# Substitutions in a minibinder against a DUF4625 domain-containing protein

The target is a DUF4625 domain-containing protein from Bacteroidota.

Target sequence: MNTRTLMFGLLLSLGFLAACQKETEEIDTTYPEIDLSAVNAFPKQCGIVKRGEKFSFRASFSDNVELGSASIDIHHNFDHHTHSTEVNDCSMEAVKKPVNPFLLIKAFPIAAGQKTYTINEELVVPADADPGDYHFMIRLTDKAGWQTIRGISIKVQ

Starting binder sequence: MSEKERKAIMRQIEVSLEWLGNQAFIADFLIEKYKEEGSEEAAEKLEAVTAAKAKIDQAMQELREELKALQ

The predicted pose of the binder on its target:
């Protein structure tokens, strides 16, 4: 091994150490973001989906470092419960007992290395589902494990 | 721990509690559904969801205590 090879390897090692120190201090507190502001985004507050029909889940996700995964659940709100992350501007129907409520729990993997991701997934409302008030909950997790939740009130008709 | 870090951890706990509460609601609904069905298949699902609900309740209790300790 000659002197040029040893010096080149040493310089690479020093650059690596400096980069590692800097990286550790920059990433400890930033949460990922869920953006539902696009005109064609869904869910939207008081948004309507119809039994027996398809609809599209459309949202934009971002993180300052790297996205991890997303998941949703859609569950009835016939008892008018609330979530701390929800802003509810919807008029709700009278309280009732569920008979055959729509329930959907689904995860969406996000390929490694992405800081932004637009989801556009077709979902189906069963024809025999109970109509009424529902929550559409979105959980977004970044690569580091930080999470953001959005709760949106929707109607099944 | 810096003030910025403490607030971020508290927010993470609050987010986790919200999601677990959501899962607890769903689990309670499924428990009642499977009790009413009464089939052998429903009995297996009932046992699994009941066990999951107990873990959710335990985790929520621990997170509430952690949140209080950070305040």
């Amino acid at each position: 091994m000659n002197t040029r090879t040893l010096m080149f390897g040493l310089l690479l090692s020093l650059g690596f150490l400096a980069a590692c120190q800097k990286e550790t201090e920059e990433i400890d507190t930033t949460y990922p973001e869920i953006d539902l502001s696009a005109v064609n985004a869904f869910p939207k507050q008081c948004g309507i989906v119809k039994r027996g029909e398809k609809f599209s889940f459309r949202a934009s996700f971002s993180d300052n470092v790297e996205l991890g995964s997303a998941s949703i659940d859609i569950h009835h709100n016939f008892d008018h419960h609330t979530h701390s992350t929800e802003v509810n501007d919807c008029s709700m129907e009278a309280v009732k007992k569920p008979v055959n409520p729509f329930l959907l729990i689904k995860a969406f993997p996000i390929a490694a290395g992405q800081k932004t991701y637009t989801i556009n997934e077709e979902l189906v409302v069963p024809a025999d589902a109970d109509p009424g008030d529902y929550h559409f909950m979105i959980r977004l997790t970044d690569k580091a494990g930080w999470q953001t939740i959005r709760g949106i009130s929707i109607k099944v008709q | 721990m810096s003030e910025k870090e403490r607030k971020a951890i508290m927010r993470q706990i609050e987010v986790s509690l919200e999601w677990l509460g959501n899962q607890a609601f769903i689990a309670d609904f499924l428990i009642e559904k499977y009790k009413e069905e009464g089939s052998e298949e429903a009995a297996e699902k009932l046992e699994a969801v009941t066990a999951a609900k107990a873990k959710i309740d335990q985790a929520m209790q621990e997170l509430r205590e952690e949140l209080k300790a950070l305040q």

All structures and binding effects described here are computed estimates that only experiments could confirm.

## Step 1: E18D

For the E18D variant, the predicted binding affinity declines. Glu18, on the binder's first helix, hydrogen-bonds to the target's His83 and to both the side chain and backbone of its Ser84. Aspartate keeps a bond to Ser84 and touches neighbouring Thr85, but loses His83 and the backbone bond. The charge is unchanged, so the shorter reach is the likely problem. The starting design remains the incumbent.

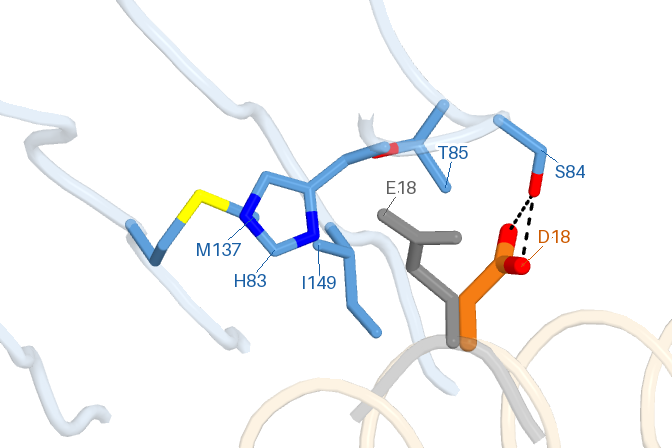
E18D, with the old side chain in gray, the new one in orange, and target residues including His83, Ser84 and Thr85 in blue. Here and below, any dashes link polar atoms that lie close in one sampled model; the text follows the consensus of the predictions, so the two can differ.

## Step 2: E18Q

E18Q appears, in the model, to impair binding severely. Glutamine has the length of glutamate but replaces its carboxylate with a neutral amide. The variant cannot be placed reliably on the target, so its contacts are unknown. The result suggests that the target's His83–Ser84 loop needs the charge, or the paired acceptor oxygens, as well as the reach. Glu18 stays.

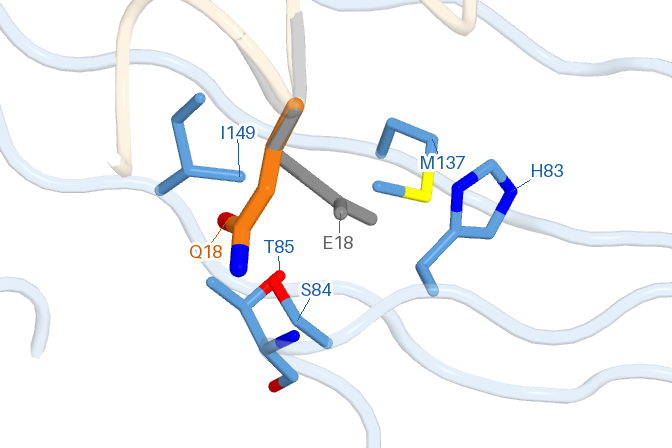
E18Q laid onto the earlier design's pose, beside the target's His83, Ser84 and Thr85.

## Step 3: Q12H

With Q12H, the binder is predicted to rank far below the incumbent. The binder's Gln12 lies against the target's Trp146 and Gln147 and hydrogen-bonds to the backbone of Gly145 and Gln147. The histidine variant yields no trustworthy binding geometry. A rigid ring may be unable to reproduce the bonds an amide makes so close to the target's main chain, and the substitution is dropped.

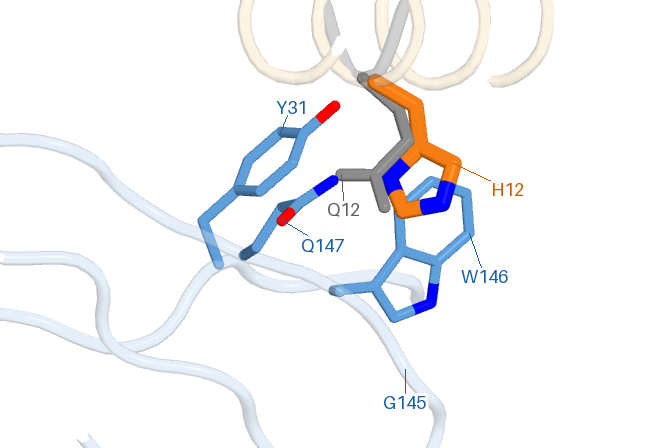
Q12H near the target's Tyr31, Gly145, Trp146 and Gln147.

## Step 4: E5L

If E5L were made, binding would be expected to improve. Glu5, near the start of the binder's helix, has no persistent contact with the target, whereas leucine settles against the target's Ile27 and Trp146. Covering these nonpolar side chains plausibly accounts for the gain. Farther along, binder Ile26 picks up target His75, and binder Phe29 picks up His76. The E5L design becomes the incumbent.

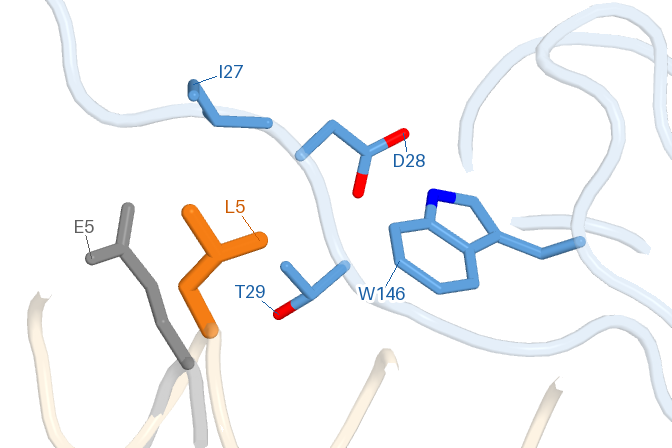
E5L beside the target's Ile27, Thr29 and Trp146.

## Step 5: E18F

The E18F form of the binder is predicted to grip the target much less tightly. In the incumbent, Glu18 bonds to the target's His83 and Ser84 and also rests on its Ile149. Phenylalanine has no polar group to offer the loop and touches only target Thr85. A salt bridge from binder Lys4 to target Glu26 also disappears. The substitution is discarded.

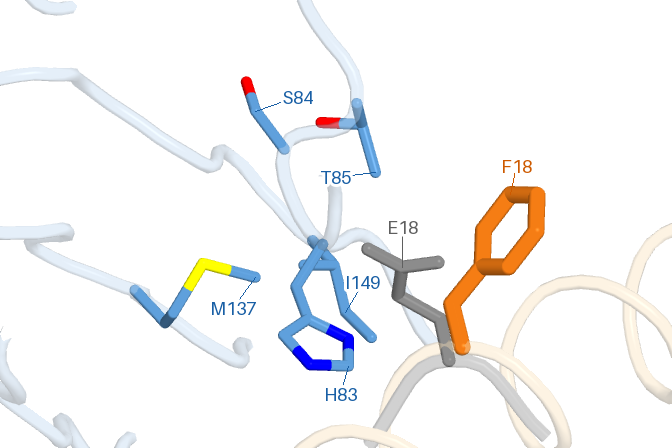
E18F with the target's His83, Ser84, Thr85 and Ile149.

## Step 6: E18W

In terms of predicted binding, E18W is a large step backward from the incumbent. Tryptophan spreads over the target's Thr85, His135, Met137 and Ile149, but the hydrogen bonds to His83 and Ser84 are gone. Elsewhere, binder Asn22 gains target Met137, while binder Phe29 loses target His76. Broader packing apparently cannot make up for the carboxylate's bonds, and Glu18 is retained.

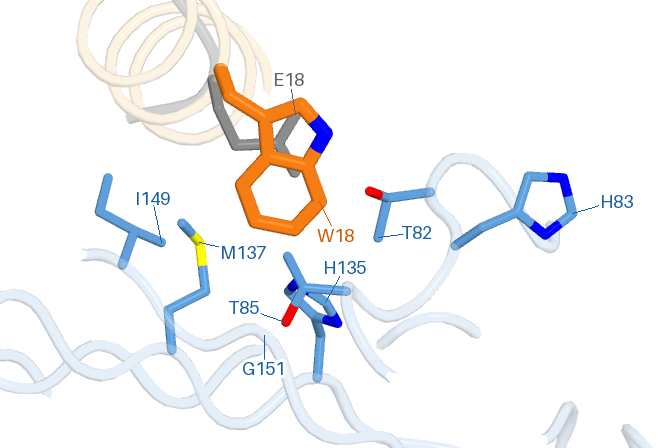
E18W among the target's His83, Thr85, His135, Met137 and Ile149.

## Step 7: F29M

For the F29M variant, the computed affinity falls. The binder's Phe29, at the far end of the contact stretch, lies against the target's His76, Pro98 and Pro101. Methionine keeps His76 and reaches Leu103 but leaves both prolines, and the binder's Lys4 salt bridge is lost. Aromatic faces pack well on proline rings, which may be why hydrophobicity alone falls short. Phe29 stays.

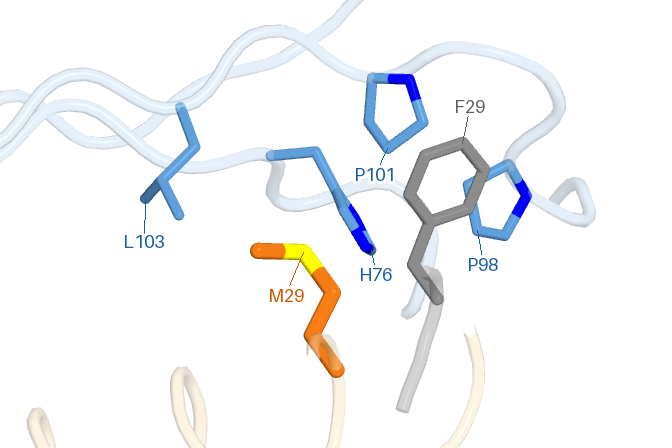
F29M beside the target's His76, Pro98, Pro101 and Leu103.

## Step 8: E18Y

E18Y appears to weaken predicted binding sharply. Tyrosine hydrogen-bonds to the backbone of target His83 and lies on Thr85, Met137 and Ile149, but makes no bond to Ser84. Binder Ile26 also separates from target Ile105. Every neutral replacement so far has fared worse than aspartate, which points to negative charge as the main requirement at this position. The incumbent is unchanged.

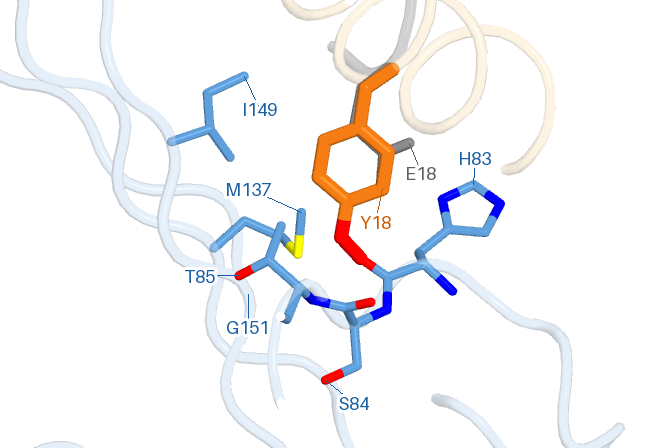
E18Y with the target's His83, Ser84, Thr85, Met137 and Ile149.

## Step 9: N22A

With N22A, the binder likely ranks above the incumbent in predicted binding. The binder's Asn22 rests on target His75 and hydrogen-bonds to His83, whereas alanine only grazes these residues and Asp73. Binder Leu5 also loses target Ile27, so the contacts do not explain the gain. Alanine favors a helix more than asparagine does and costs less to shield from water, and either could contribute. N22A joins E5L in the incumbent.

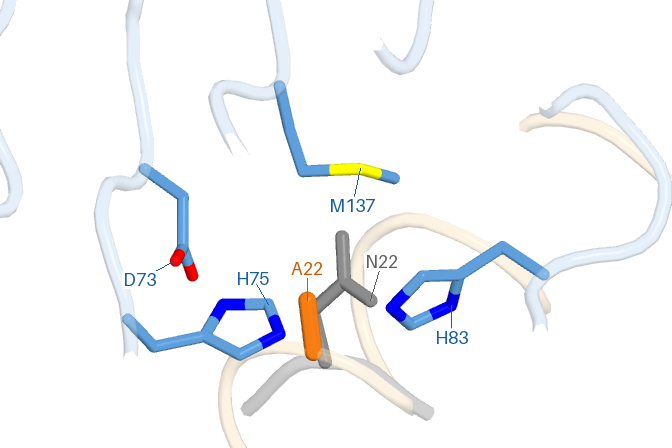
N22A facing the target's Asp73, His75 and His83.

## Step 10: R11E

If R11E were made, predicted binding would be essentially untouched. The binder's Arg11 leans on target Tyr31 and hydrogen-bonds to Thr148 and the backbone of Gln147. Glutamate trades these for a hydrogen bond to Tyr31. Nearby, binder Ser16 gains a bond to target Gln147, while binder Gln12 loses its bonds to Tyr31 and Gly145. Tolerance of a charge reversal suggests that the positive charge matters little here. The incumbent keeps Arg11.

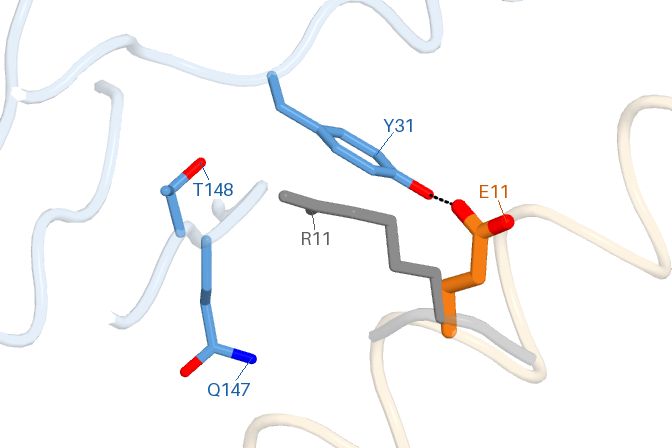
R11E near the target's Tyr31, Gln147 and Thr148.

## Step 11: W19L

The W19L form is expected to hold the target far more loosely. The binder's Trp19 spans the target's strands, touching Ser71, Ile72, Asp73, Met137, Arg139 and Ile149. Leucine retains only Arg139 and Ile149, and the binder shifts on the target. Contacts made by its Lys4, Arg11 and Ile26 break as well. The broad indole ring therefore seems to anchor the whole helix, and it is kept.

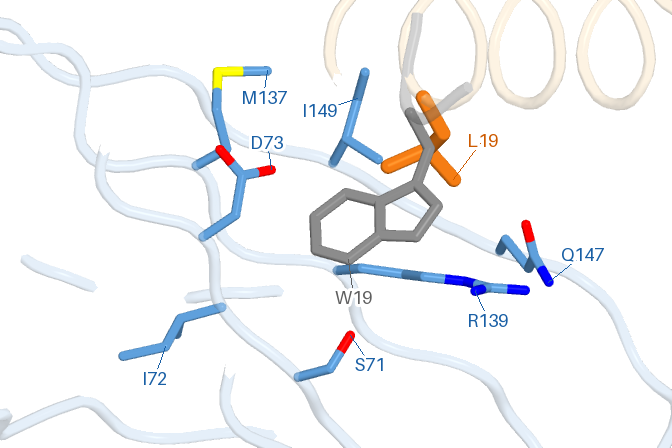
W19L against the target's Ser71, Ile72, Asp73, Met137, Arg139 and Ile149.

## Step 12: F25M

In the binding prediction, F25M is a step backward from the incumbent. The binder's Phe25 sits among the target's His75, His76 and His81. Methionine loses His76, and the binder's Lys4 salt bridge lapses. A flat ring probably fits this histidine cluster better than a flexible chain does. Phe25 remains.

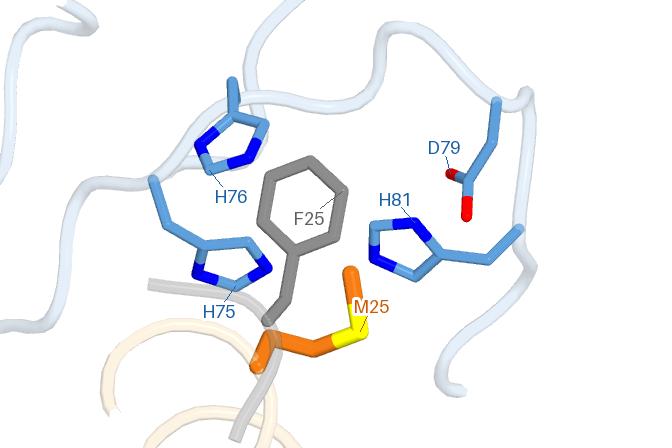
F25M beside the target's His75, His76 and His81.

## Step 13: I9V

For the I9V variant, the modelled affinity holds steady. The binder's Ile9 only brushes the target's Tyr31 and Trp146, and valine does the same, so the missing carbon probably has little to contribute. Binder Leu5 regains target Ile27. The Lys4 salt bridge vanishes, this time without an evident cost. The substitution is not carried forward.

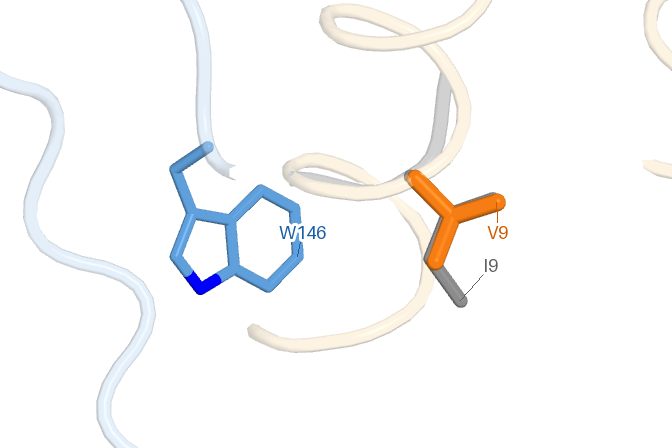
I9V next to the target's Trp146.

## Step 14: L5Y

L5Y appears to have no real effect on predicted binding. The incumbent's Leu5 touches target Trp146, and tyrosine extends the contact to Ile27 and Thr29. Binder Ile9 gains target Trp146 and binder Glu18 gains Thr85, while the Lys4 salt bridge is lost. Either side chain seems to cover this nonpolar patch adequately, with no reward for extra size. Leu5 stays.

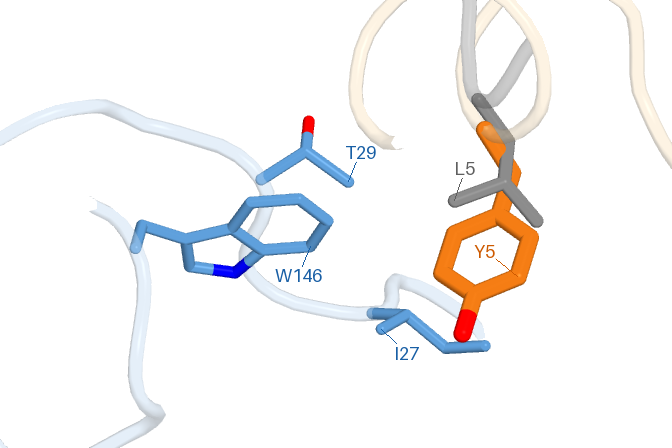
L5Y with the target's Ile27, Thr29 and Trp146.

## Step 15: K4R

With K4R, the binder is computed to rank alongside the incumbent. The binder's Lys4 pairs with target Glu26, while arginine hydrogen-bonds to target Thr29 instead. The salt bridge has now disappeared in both neutral and unfavorable steps, suggesting that it is a loose, peripheral contact. The incumbent keeps Lys4.

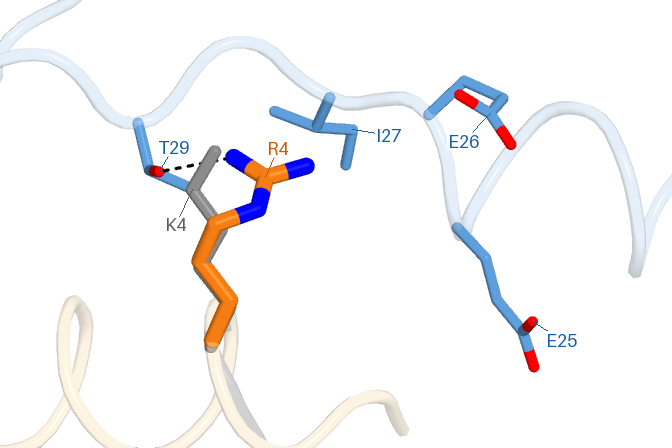
K4R near the target's Glu26 and Thr29.

## Step 16: Q12N

If Q12N were made, the model indicates that binding would improve. Like the binder's Gln12, asparagine lies on the target's Trp146 and Gln147 and bonds to the backbone of Gly145 and Gln147. It adds further hydrogen bonds to Gln147 and rests against Tyr31 in place of bonding to it. Binder Ile9 gains target Trp146 and binder Ser16 bonds to Gln147. The links from binder Lys4, Arg11 and Trp19 to target Glu26, Thr148 and Met137, respectively, are lost.

Together with Q12H, this suggests a tight polar site that suits a compact amide. Q12N is added to the incumbent.

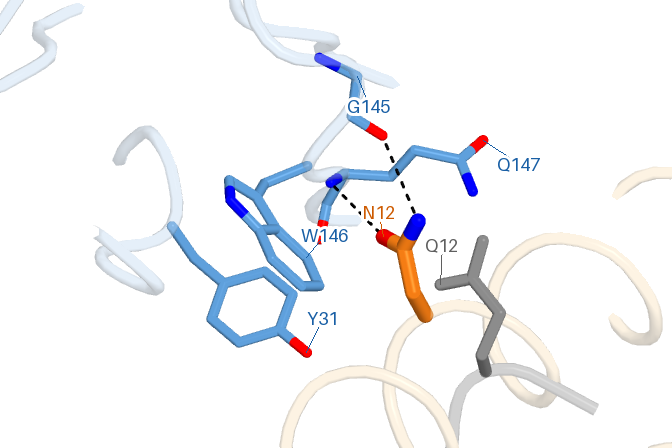
Q12N among the target's Tyr31, Gly145, Trp146 and Gln147.

## Step 17: Q23H

The Q23H form is predicted to grip the target about as tightly as the incumbent. The binder's Gln23 rests on target Ile105. Histidine keeps that contact and adds packing and a hydrogen bond to Asp73, while binder Trp19 regains target Met137. The new bond may only repay the cost of displacing water from the aspartate. Gln23 is retained.

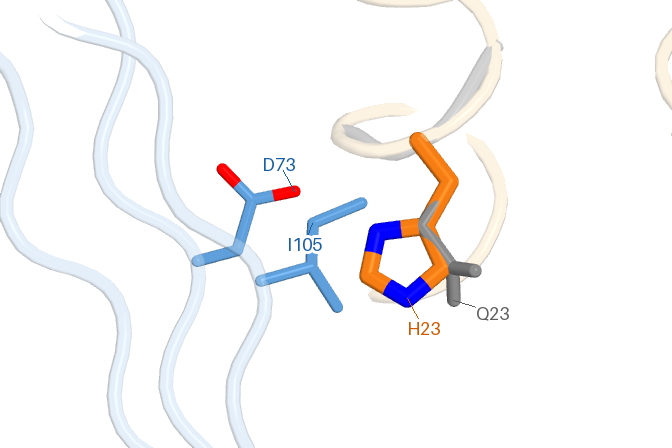
Q23H beside the target's Asp73 and Ile105.

## Step 18: F29E

In terms of expected binding, F29E is a setback. The incumbent's Phe29 touches the target's His76, Pro98, Pro101 and Leu103. Glutamate hydrogen-bonds to His76 and keeps Leu103 but, like methionine, abandons both prolines. New contacts from binder Trp19 to target Met137, and from binder Ala22 and Gln23 to Asp73, do not compensate. The shared loss supports the inference that the proline loop prefers an aromatic ring. Phe29 stays.

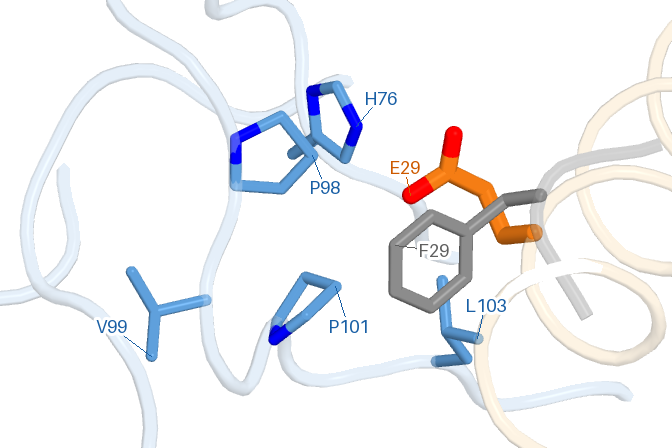
F29E with the target's His76, Pro98, Pro101 and Leu103.

## The final design

The best design carries E5L, Q12N and N22A. Its predicted binding is far better than that of the starting design, and its interface is modelled with confidence.

Final binder sequence: MSEKLRKAIMRNIEVSLEWLGAQAFIADFLIEKYKEEGSEEAAEKLEAVTAAKAKIDQAMQELREELKALQ

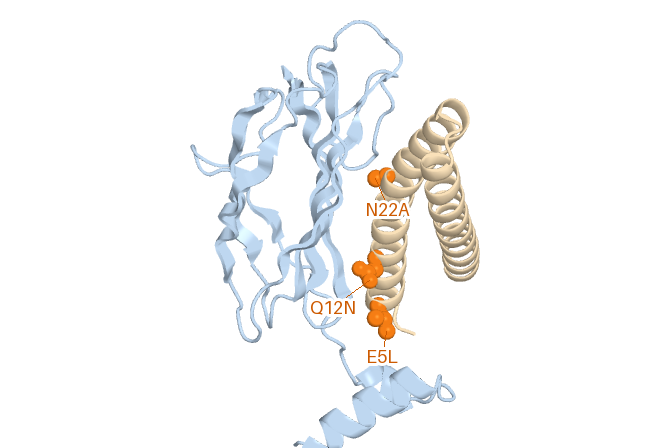
The whole final complex, with the target in pale blue, the binder in pale orange and the side chains changed by E5L, Q12N and N22A as orange spheres.

## What this target wants from a binder

The predictions favor a helix anchored by Glu18 and Trp19. Glutamate offers the charge and reach that seem to suit the target's His83–Ser84 loop, and tryptophan covers the strands between target Ser71 and Ile149. Phenylalanines at binder positions 25 and 29 are preferred against the target's histidine cluster and proline loop.

Around the target's Trp146 and Gln147, the models favor leucine or tyrosine at binder position 5 and asparagine at 12. At position 22, alanine is preferred to asparagine. Binder positions 4, 9, 11 and 23 tolerate the substitutions tried, while Ala8, Val15, Ser16 and Ile26 touch the target but remain untested.

The predictions argue against shortening or neutralizing the binder's Glu18, shrinking Trp19, placing histidine at 12, or removing the rings at 25 and 29, even when the replacement brings new contacts of its own.